# HTH luxR-type domain and a nanobody: reading the interface

The target is the HTH luxR-type domain-containing protein from Streptosporangiales. Both chains are numbered sequentially.

Target sequence: MRVDDPTRMGLSKREAEVMELIATGHSNGEIAQRLFLSEKTVKNHVNRIYAKLGVESRDTAIGRWLGTTRSDDA

Starting nanobody sequence: EVQLVESGGGLVQPGGSLRLSCAASGVTSSDYLMGWFRQAPGKGREFVATHVTSGGEERTNYADSVKGRFTISRDNAGNSVYLQMNSLRAEDTAVYYCLFGLIRGGILLPEYAYWGQGTQVTVSS

The two are predicted to dock like this:
Amino acid sequence: MRVDDPTRMGLSKREAEVMELIATGHSNGEIAQRLFLSEKTVKNHVNRIYAKLGVESRDTAIGRWLGTTRSDDA
Amino acid sequence: EVQLVESGGGLVQPGGSLRLSCAASGVTSSDYLMGWFRQAPGKGREFVATHVTSGGEERTNYADSVKGRFTISRDNAGNSVYLQMNSLRAEDTAVYYCLFGLIRGGILLPEYAYWGQGTQVTVSS
């Protein structure tokens, strides 16, 4: 799996940035600070991420995202 | 290369407790995620808990289904993560997998992510 694929699971580049921060335990407010966005904008990205991942909660989003992470080592 | 060894699984009655351990070897960085996922037969792999150390800060995250019952902790000296599971229920029955991932800039690097082989937890009366 290539590490620089911005369309992982159908997410845009910005959506992937947001999802990675969610997966590493950042709150929406912390994500907003880090990406220089409003918290409302972050919430909108989160909702789009959920729709694209086919999930309805943060827990299942984290599970779907991290569950696809793997080493190519056999 | 990171290698992970899970332990602590077993058979327990409802309301009981277990403590899972995951020891990581080959770790060369202080910024990483360790965590637990579980998979019951016929279901997808489900997030349980994560512990992230990045930039001197620690962050924990829990699935709603386990909040208040499970506690994740980390032994910084030994690069081990633990999952204390209290008030166990039949629906907690699953194979529990440890995950390790390197963190850079607040982001998990997928090419440095590793899964353990899993440890079985069975909650049955």

Every structure and every change in binding described here is computed by a model that scores predicted interfaces; none has been measured.

## The late part of CDR3

Problem 1: The starting design is the first baseline, meaning the best design so far, and each step tries one substitution on the current baseline. E111 sits late in CDR3, the binder's longest loop, and has no steady contact with the target. E111T replaces its charged side chain with a small polar one. Classify the effect of E111T on interface affinity: enhancing, neutral, or detrimental?

Solution: Neutral, by prediction, so the baseline keeps E111. T111 now rests against the target's R2. Elsewhere in the binder, L108 gains a backbone H-bond to the target's E20 and P110 meets R8, but G105 and G106 lose their backbone H-bonds to R34 and T24. The gains and losses may simply offset each other.

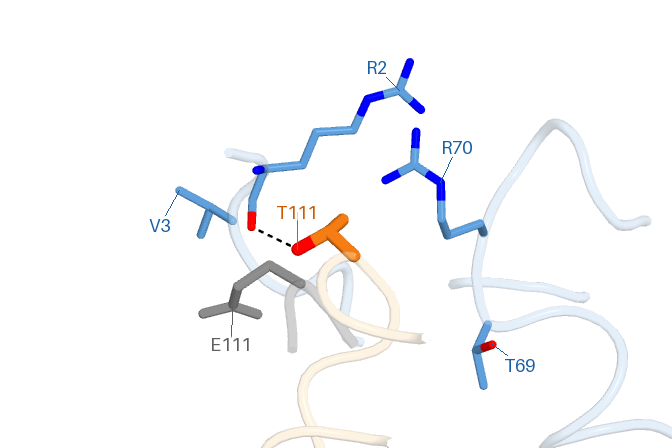
E111T beside target residues R2, V3, T69 and R70, with the old side chain in gray, the new one in orange and the target in blue. In every panel, a dashed line is a polar contact in that particular model; some don't hold up in repeat predictions, and the text doesn't count them.

Problem 2: Y114 lies near the end of CDR3, where it only grazes S71 and D73 in the target's C-terminal tail. Y114V swaps the aromatic ring for a small hydrophobic side chain. Will the target be bound less tightly after Y114V?

Solution: No, equally tightly, the model predicts, and Y114 stays. V114 has no steady contact with the target, and G105 loses its backbone H-bond to R34. Since the tyrosine touches so little, there is probably little for a smaller residue to lose.

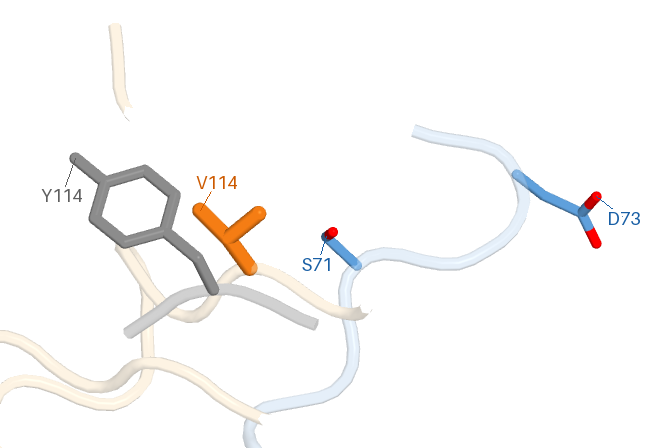
Y114V beside target residues S71 and D73.

Problem 3: The same tyrosine, with the same slight contact to S71 and D73, is now exchanged for a larger aromatic residue. Claim: the Y114W variant is a better binder than the baseline. Agree or disagree?

Solution: Disagree; the two are predicted to be about equal, and the baseline is unchanged. W114 finds no steady partner on the target. Extra aromatic surface probably helps only where there is something to cover, and here the model shows nothing.

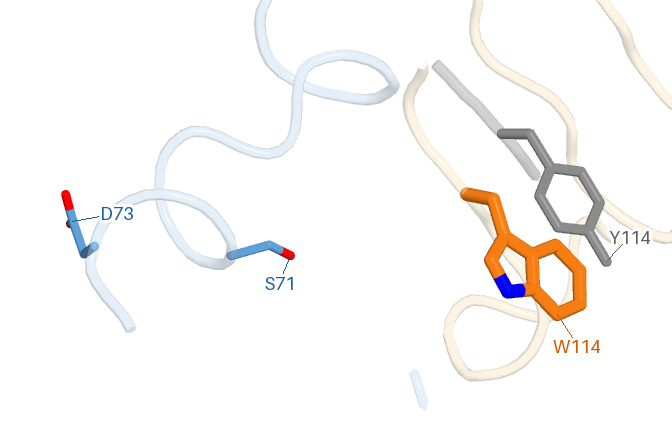
Y114W beside target residues S71 and D73.

Problem 4: I107, in the middle of CDR3, rests against the target's E20. I107T puts a smaller, more polar side chain there. Classify the effect of I107T on interface affinity: enhancing, neutral, or detrimental?

Solution: Neutral, as modelled, so I107 stays. T107 only brushes E20, and the backbone H-bonds from G105 to R34 and from G106 to T24 disappear. The contacts alone would suggest a loss, so they do not explain this tie.

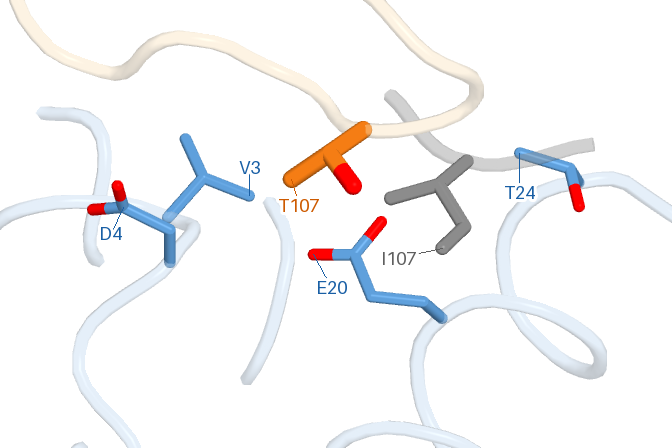
I107T beside target residues V3, D4, E20 and T24.

Problem 5: Back at Y114, still only grazing S71 and D73, the next step introduces a positive charge close to an acidic residue, D73, and a basic one, R70. Will the target be bound less tightly after Y114K?

Solution: No, equally tightly, according to the prediction, and Y114 remains. K114 ends up near R70, a like charge. P110 gains contact with T69 and W115 with R70, while G105 and G106 again lose their backbone H-bonds to R34 and T24. Repulsion between K114 and R70 may cancel part of what the neighbors gain.

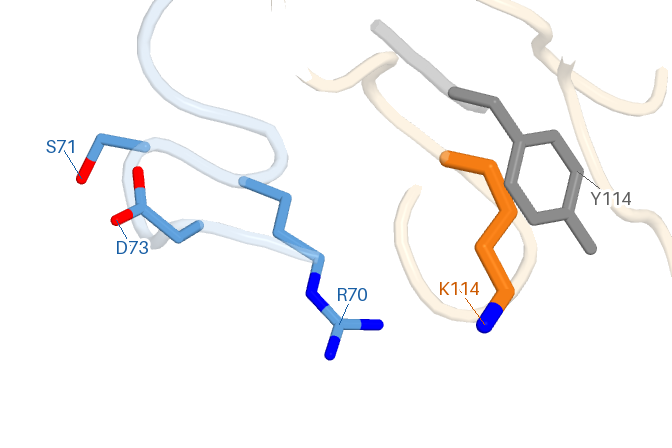
Y114K beside target residues R70, S71 and D73.

## CDR2 at the G25–H26 loop

Problem 6: R59, in CDR2, lies against G25 and H26 in a loop of the target and forms a salt bridge with E30. R59T replaces this long, positively charged side chain with a short, neutral one. Claim: the R59T variant is a better binder than the baseline. Agree or disagree?

Solution: Disagree; it is predicted to bind worse, and R59 stays. The model cannot place T59 with confidence, so its new contacts are unclear. What is certain is that threonine carries no charge and cannot form a salt bridge with E30, which is the likely reason for the loss.

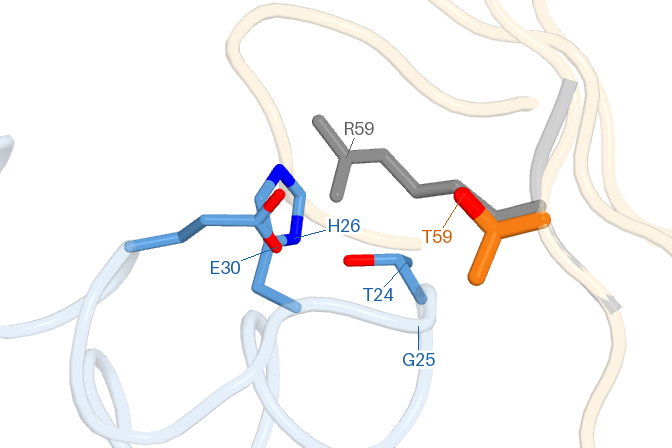
R59T beside target residues T24, G25, H26 and E30.

## CDR3 across the helices

Problem 7: G101, in the first half of CDR3, has no side chain beyond a hydrogen and no steady contact with the target. G101I adds a branched hydrophobic group. Classify the effect of G101I on interface affinity: enhancing, neutral, or detrimental?

Solution: Enhancing, by prediction, and I101 joins the baseline. I101 itself only skims L66 and T69. L108 gains a backbone H-bond to E20 and contact with T24, while G105 and G106 lose their backbone H-bonds to R34 and T24, and I107 leaves E20. A hydrophobic side chain near L66 is a plausible benefit, but such light contact does not fully explain the gain.

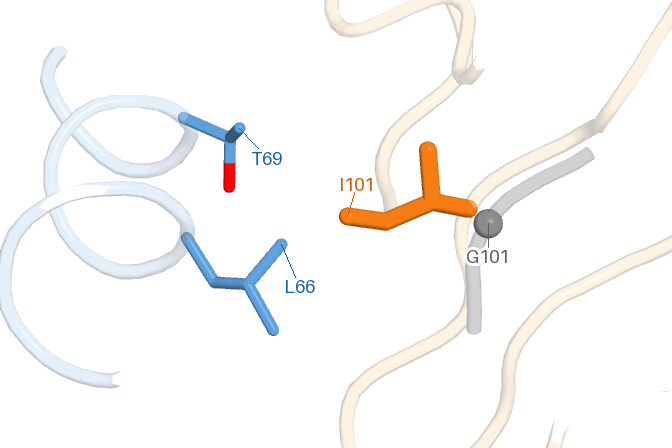
G101I beside target residues L66 and T69.

Problem 8: In the new baseline, L108 makes a backbone H-bond to E20 and rests against E20 and T24. L108Y offers a larger, aromatic side chain with a hydroxyl group. Will the target be bound less tightly after L108Y?

Solution: Yes, less tightly, the model expects, so L108 stays. Y108 forms H-bonds with R8 and W65 and touches E20, W65, L66 and T69, but the backbone H-bond to E20 and the contact with T24 are gone. The new contacts look generous, so they do not explain the loss; the tyrosine's bulk may cost more than it earns.

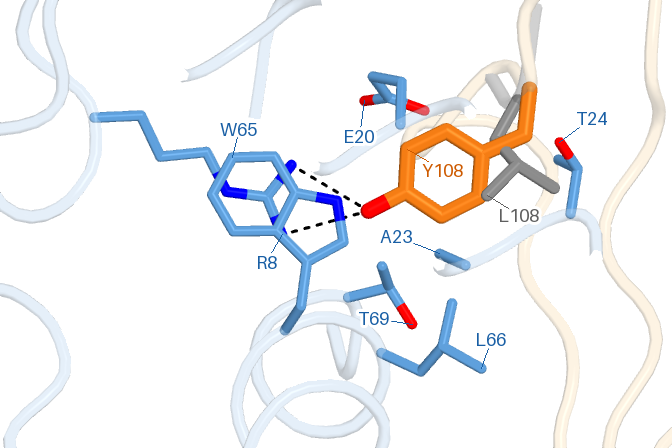
L108Y beside target residues R8, E20, A23, T24, W65, L66 and T69.

Problem 9: E111 now touches R2, and its side chain H-bonds to that residue's backbone. E111R reverses the charge at this position. Claim: the E111R variant is a better binder than the baseline. Agree or disagree?

Solution: Disagree; the prediction puts them about equal, and E111 is retained. R111 forms a salt bridge with the target's D4 in place of the contacts with R2. One polar partnership seems to have been traded for another of similar worth.

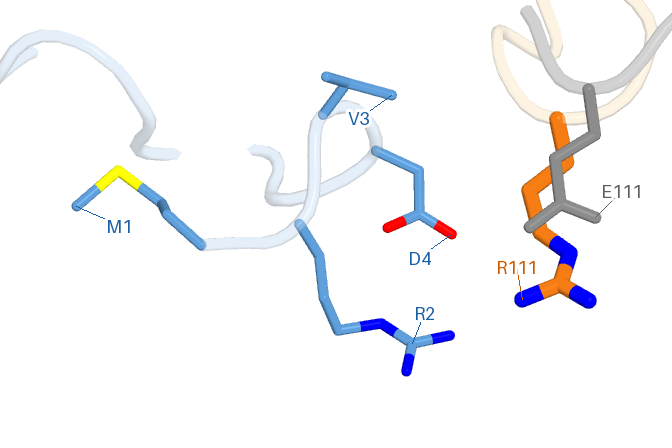
E111R beside target residues M1, R2, V3 and D4.

## CDR2 again, from E30 to T24

Problem 10: R59 still touches G25 and H26 and pairs with E30, and its side chain now also H-bonds to the backbone of G25. R59S substitutes a very small polar residue. Classify the effect of R59S on interface affinity: enhancing, neutral, or detrimental?

Solution: Detrimental, in the model's estimate, and R59 stays. S59 merely brushes G25. Like threonine, serine is short and uncharged, so the loss of the salt bridge with E30 is again the likely reason.

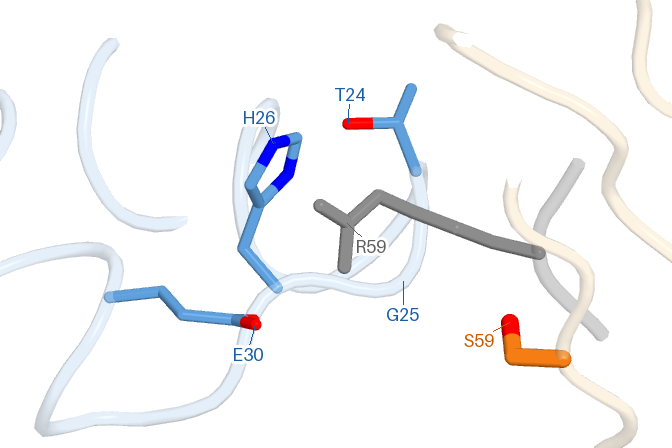
R59S beside target residues T24, G25, H26 and E30.

Problem 11: V52, also in CDR2, rests against the target's T24. V52T keeps a similar size and shape but adds a hydroxyl group. Will the target be bound less tightly after V52T?

Solution: No, more tightly, by prediction, and T52 enters the baseline alongside I101. T52 rests against T24 just as valine did. The listed change is nearby, where the side chain of N61 gains an H-bond to the backbone of I22. That bond may account for the improvement, since T52's own contact is unchanged.

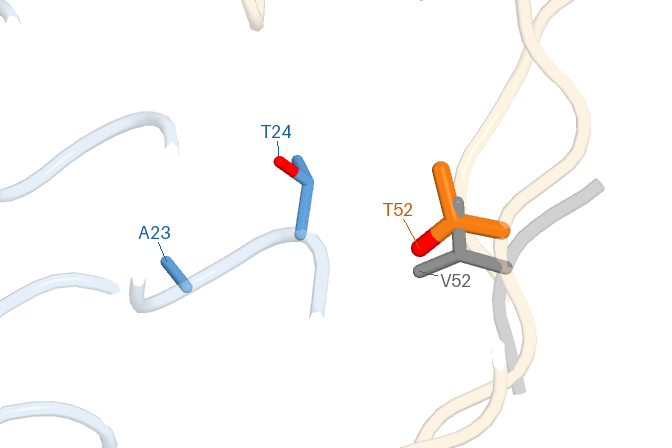
V52T beside target residues A23 and T24.

## CDR3 from its end to its tip

Problem 12: In the current baseline Y114 has no steady contact with the target at all. Y114I places a branched hydrophobic residue there. Claim: the Y114I variant is a better binder than the baseline. Agree or disagree?

Solution: Disagree; it is predicted to be about equal, and Y114 stays. I114 has no steady contact either. The side chain here probably matters little because it does not engage the target.

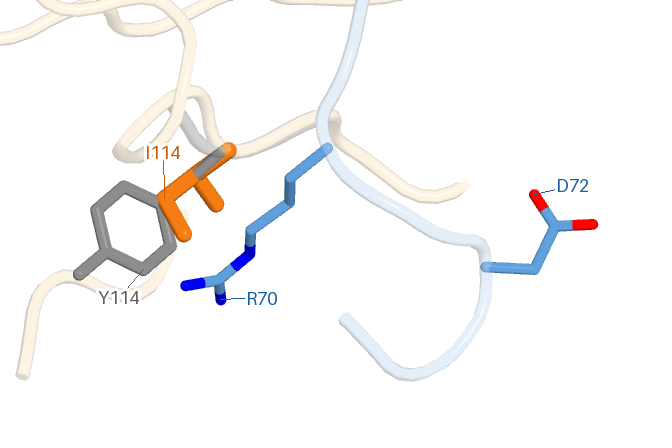
Y114I beside target residues R70 and D72.

Problem 13: L108 is tested again with the same substitution, now in a baseline that carries T52. It still makes its backbone H-bond to E20 and touches E20 and T24. Classify the effect of L108Y on interface affinity: enhancing, neutral, or detrimental?

Solution: Detrimental, as modelled, and L108 remains. Y108 touches E20, A23, T24, W65 and L66, so contact with T24 survives this time. The backbone H-bond to E20 is lost in both tests, which makes it a likely contributor.

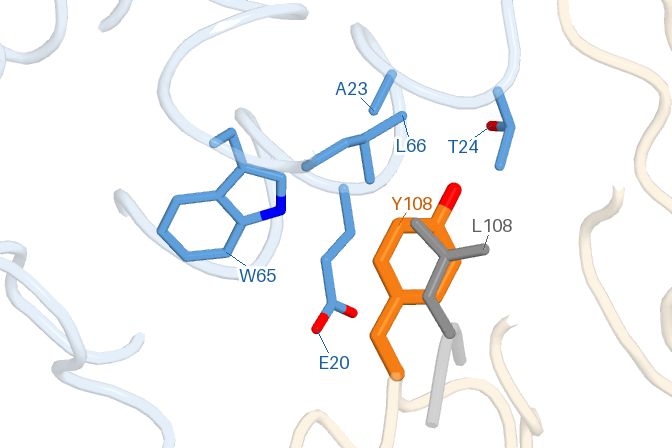
L108Y beside target residues E20, A23, T24, W65 and L66.

Problem 14: L109, next along CDR3, only skims the target's R2. L109V shortens the hydrophobic side chain slightly. Will the target be bound less tightly after L109V?

Solution: No, equally tightly, the model predicts, and L109 stays. V109 has no steady contact, and N61 loses its contact with G25. A side chain that touched so little probably had little to contribute.

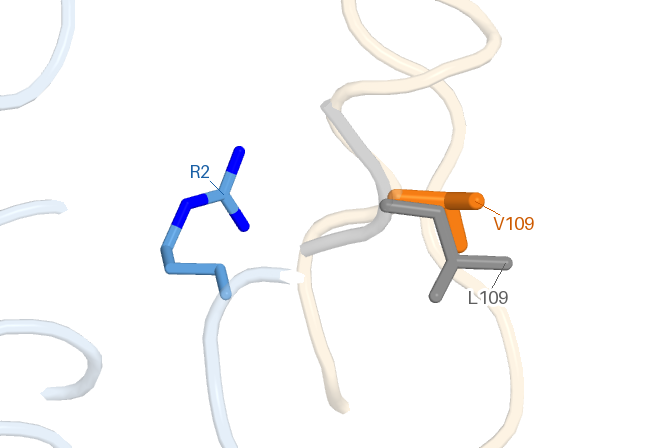
L109V beside target residue R2.

Problem 15: P110 rests against R2 and T69. P110D replaces the rigid, uncharged proline with an acidic residue, in a region where the target has basic side chains. Claim: the P110D variant is a better binder than the baseline. Agree or disagree?

Solution: Disagree; the two are predicted to be about equal, and P110 stays for now. D110 forms a salt bridge with R8, a sensible pairing of opposite charges, but it may do no more than repay the lost contacts with R2 and T69.

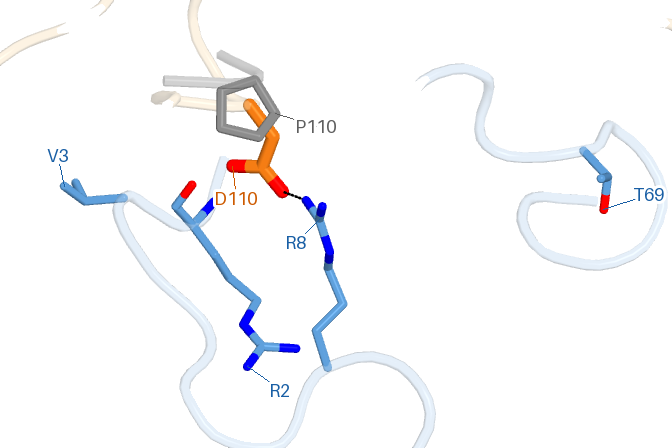
P110D beside target residues R2, V3, R8 and T69.

Problem 16: The same proline, touching R2 and T69, is now replaced by a long, positively charged residue. Classify the effect of P110R on interface affinity: enhancing, neutral, or detrimental?

Solution: Enhancing, by prediction, and R110 joins I101 and T52 in the baseline. Its side chain H-bonds to the backbone of T7 and W65 and lies against the W65 ring. Arginine's length and H-bonding capacity, which proline's side chain lacks, are the likely reason.

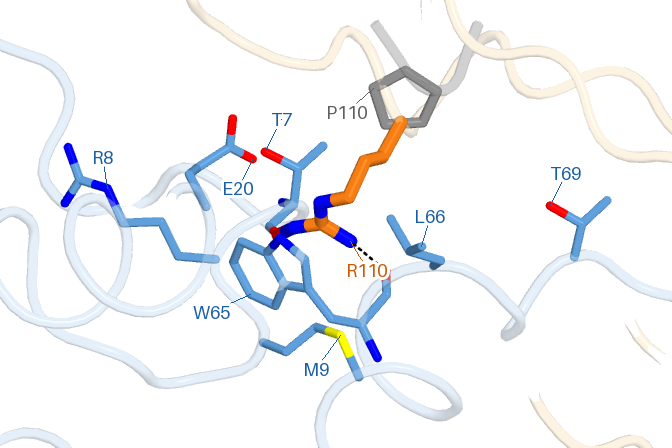
P110R beside target residues T7, R8, M9, E20, W65, L66 and T69.

## CDR1 at L66

Problem 17: L33, in CDR1, rests against the target's L66, one hydrophobic side chain on another. L33Y introduces a larger aromatic residue with a hydroxyl group. Will the target be bound less tightly after L33Y?

Solution: Yes, less tightly, the model expects, so L33 stays. Y33 still touches L66, as I101 and R110 now do, and A63 meets D59. However, N61 loses its H-bonds to the backbone of I22 and A23 and to R58. Those losses may outweigh the added contacts.

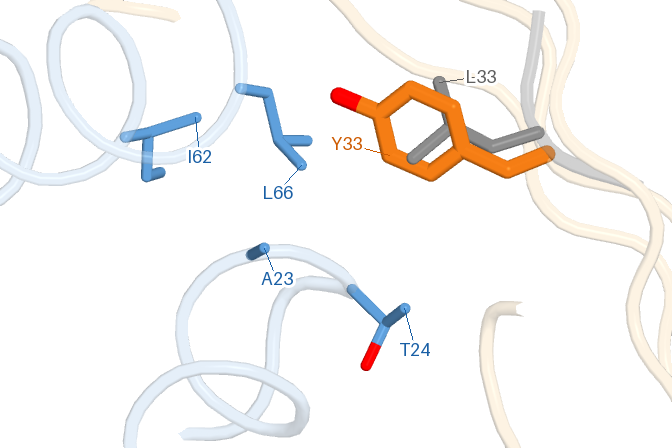
L33Y beside target residues A23, T24, I62 and L66.

## The whole interface

The best design carries three substitutions, G101I, V52T and P110R, and is predicted to bind far better than the starting one.

Final nanobody sequence: EVQLVESGGGLVQPGGSLRLSCAASGVTSSDYLMGWFRQAPGKGREFVATHTTSGGEERTNYADSVKGRFTISRDNAGNSVYLQMNSLRAEDTAVYYCLFILIRGGILLREYAYWGQGTQVTVSS

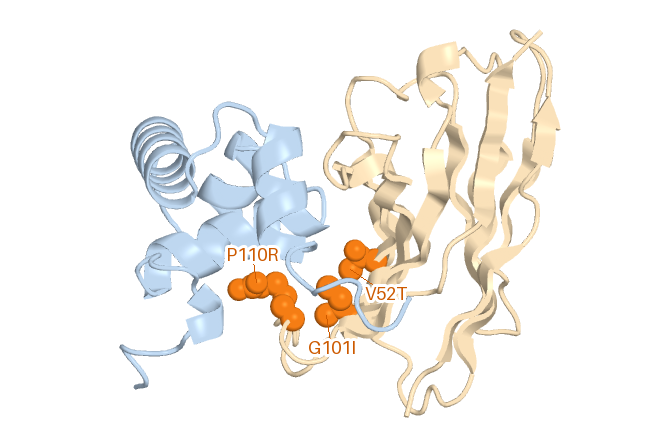
The whole final complex, with the target in pale blue, the binder in pale orange and the side chains that differ from the start as orange spheres.

## What this target wants from a binder

The predictions favor a long, positive side chain at position 59, facing E30 and the G25–H26 loop; both short, neutral replacements are expected to weaken binding. At 52, threonine is favored over valine beside T24, perhaps through N61, whose H-bonds reach the backbone of I22 and A23.

Around L66, the predictions favor leucine at 33 and isoleucine at 101. At 108 they favor leucine, with its backbone H-bond to E20. Tyrosine is best avoided at 33 and 108, even where it appears to add contacts. At 110, arginine is favored for reaching T7 and W65, whereas aspartate only matches proline.

Positions 107, 109, 111 and 114 tolerate the changes tried, so they offer freedom rather than leverage. F37, F47, L99 and W115 also touch the target in the final model, but they were never varied, so their importance remains untested.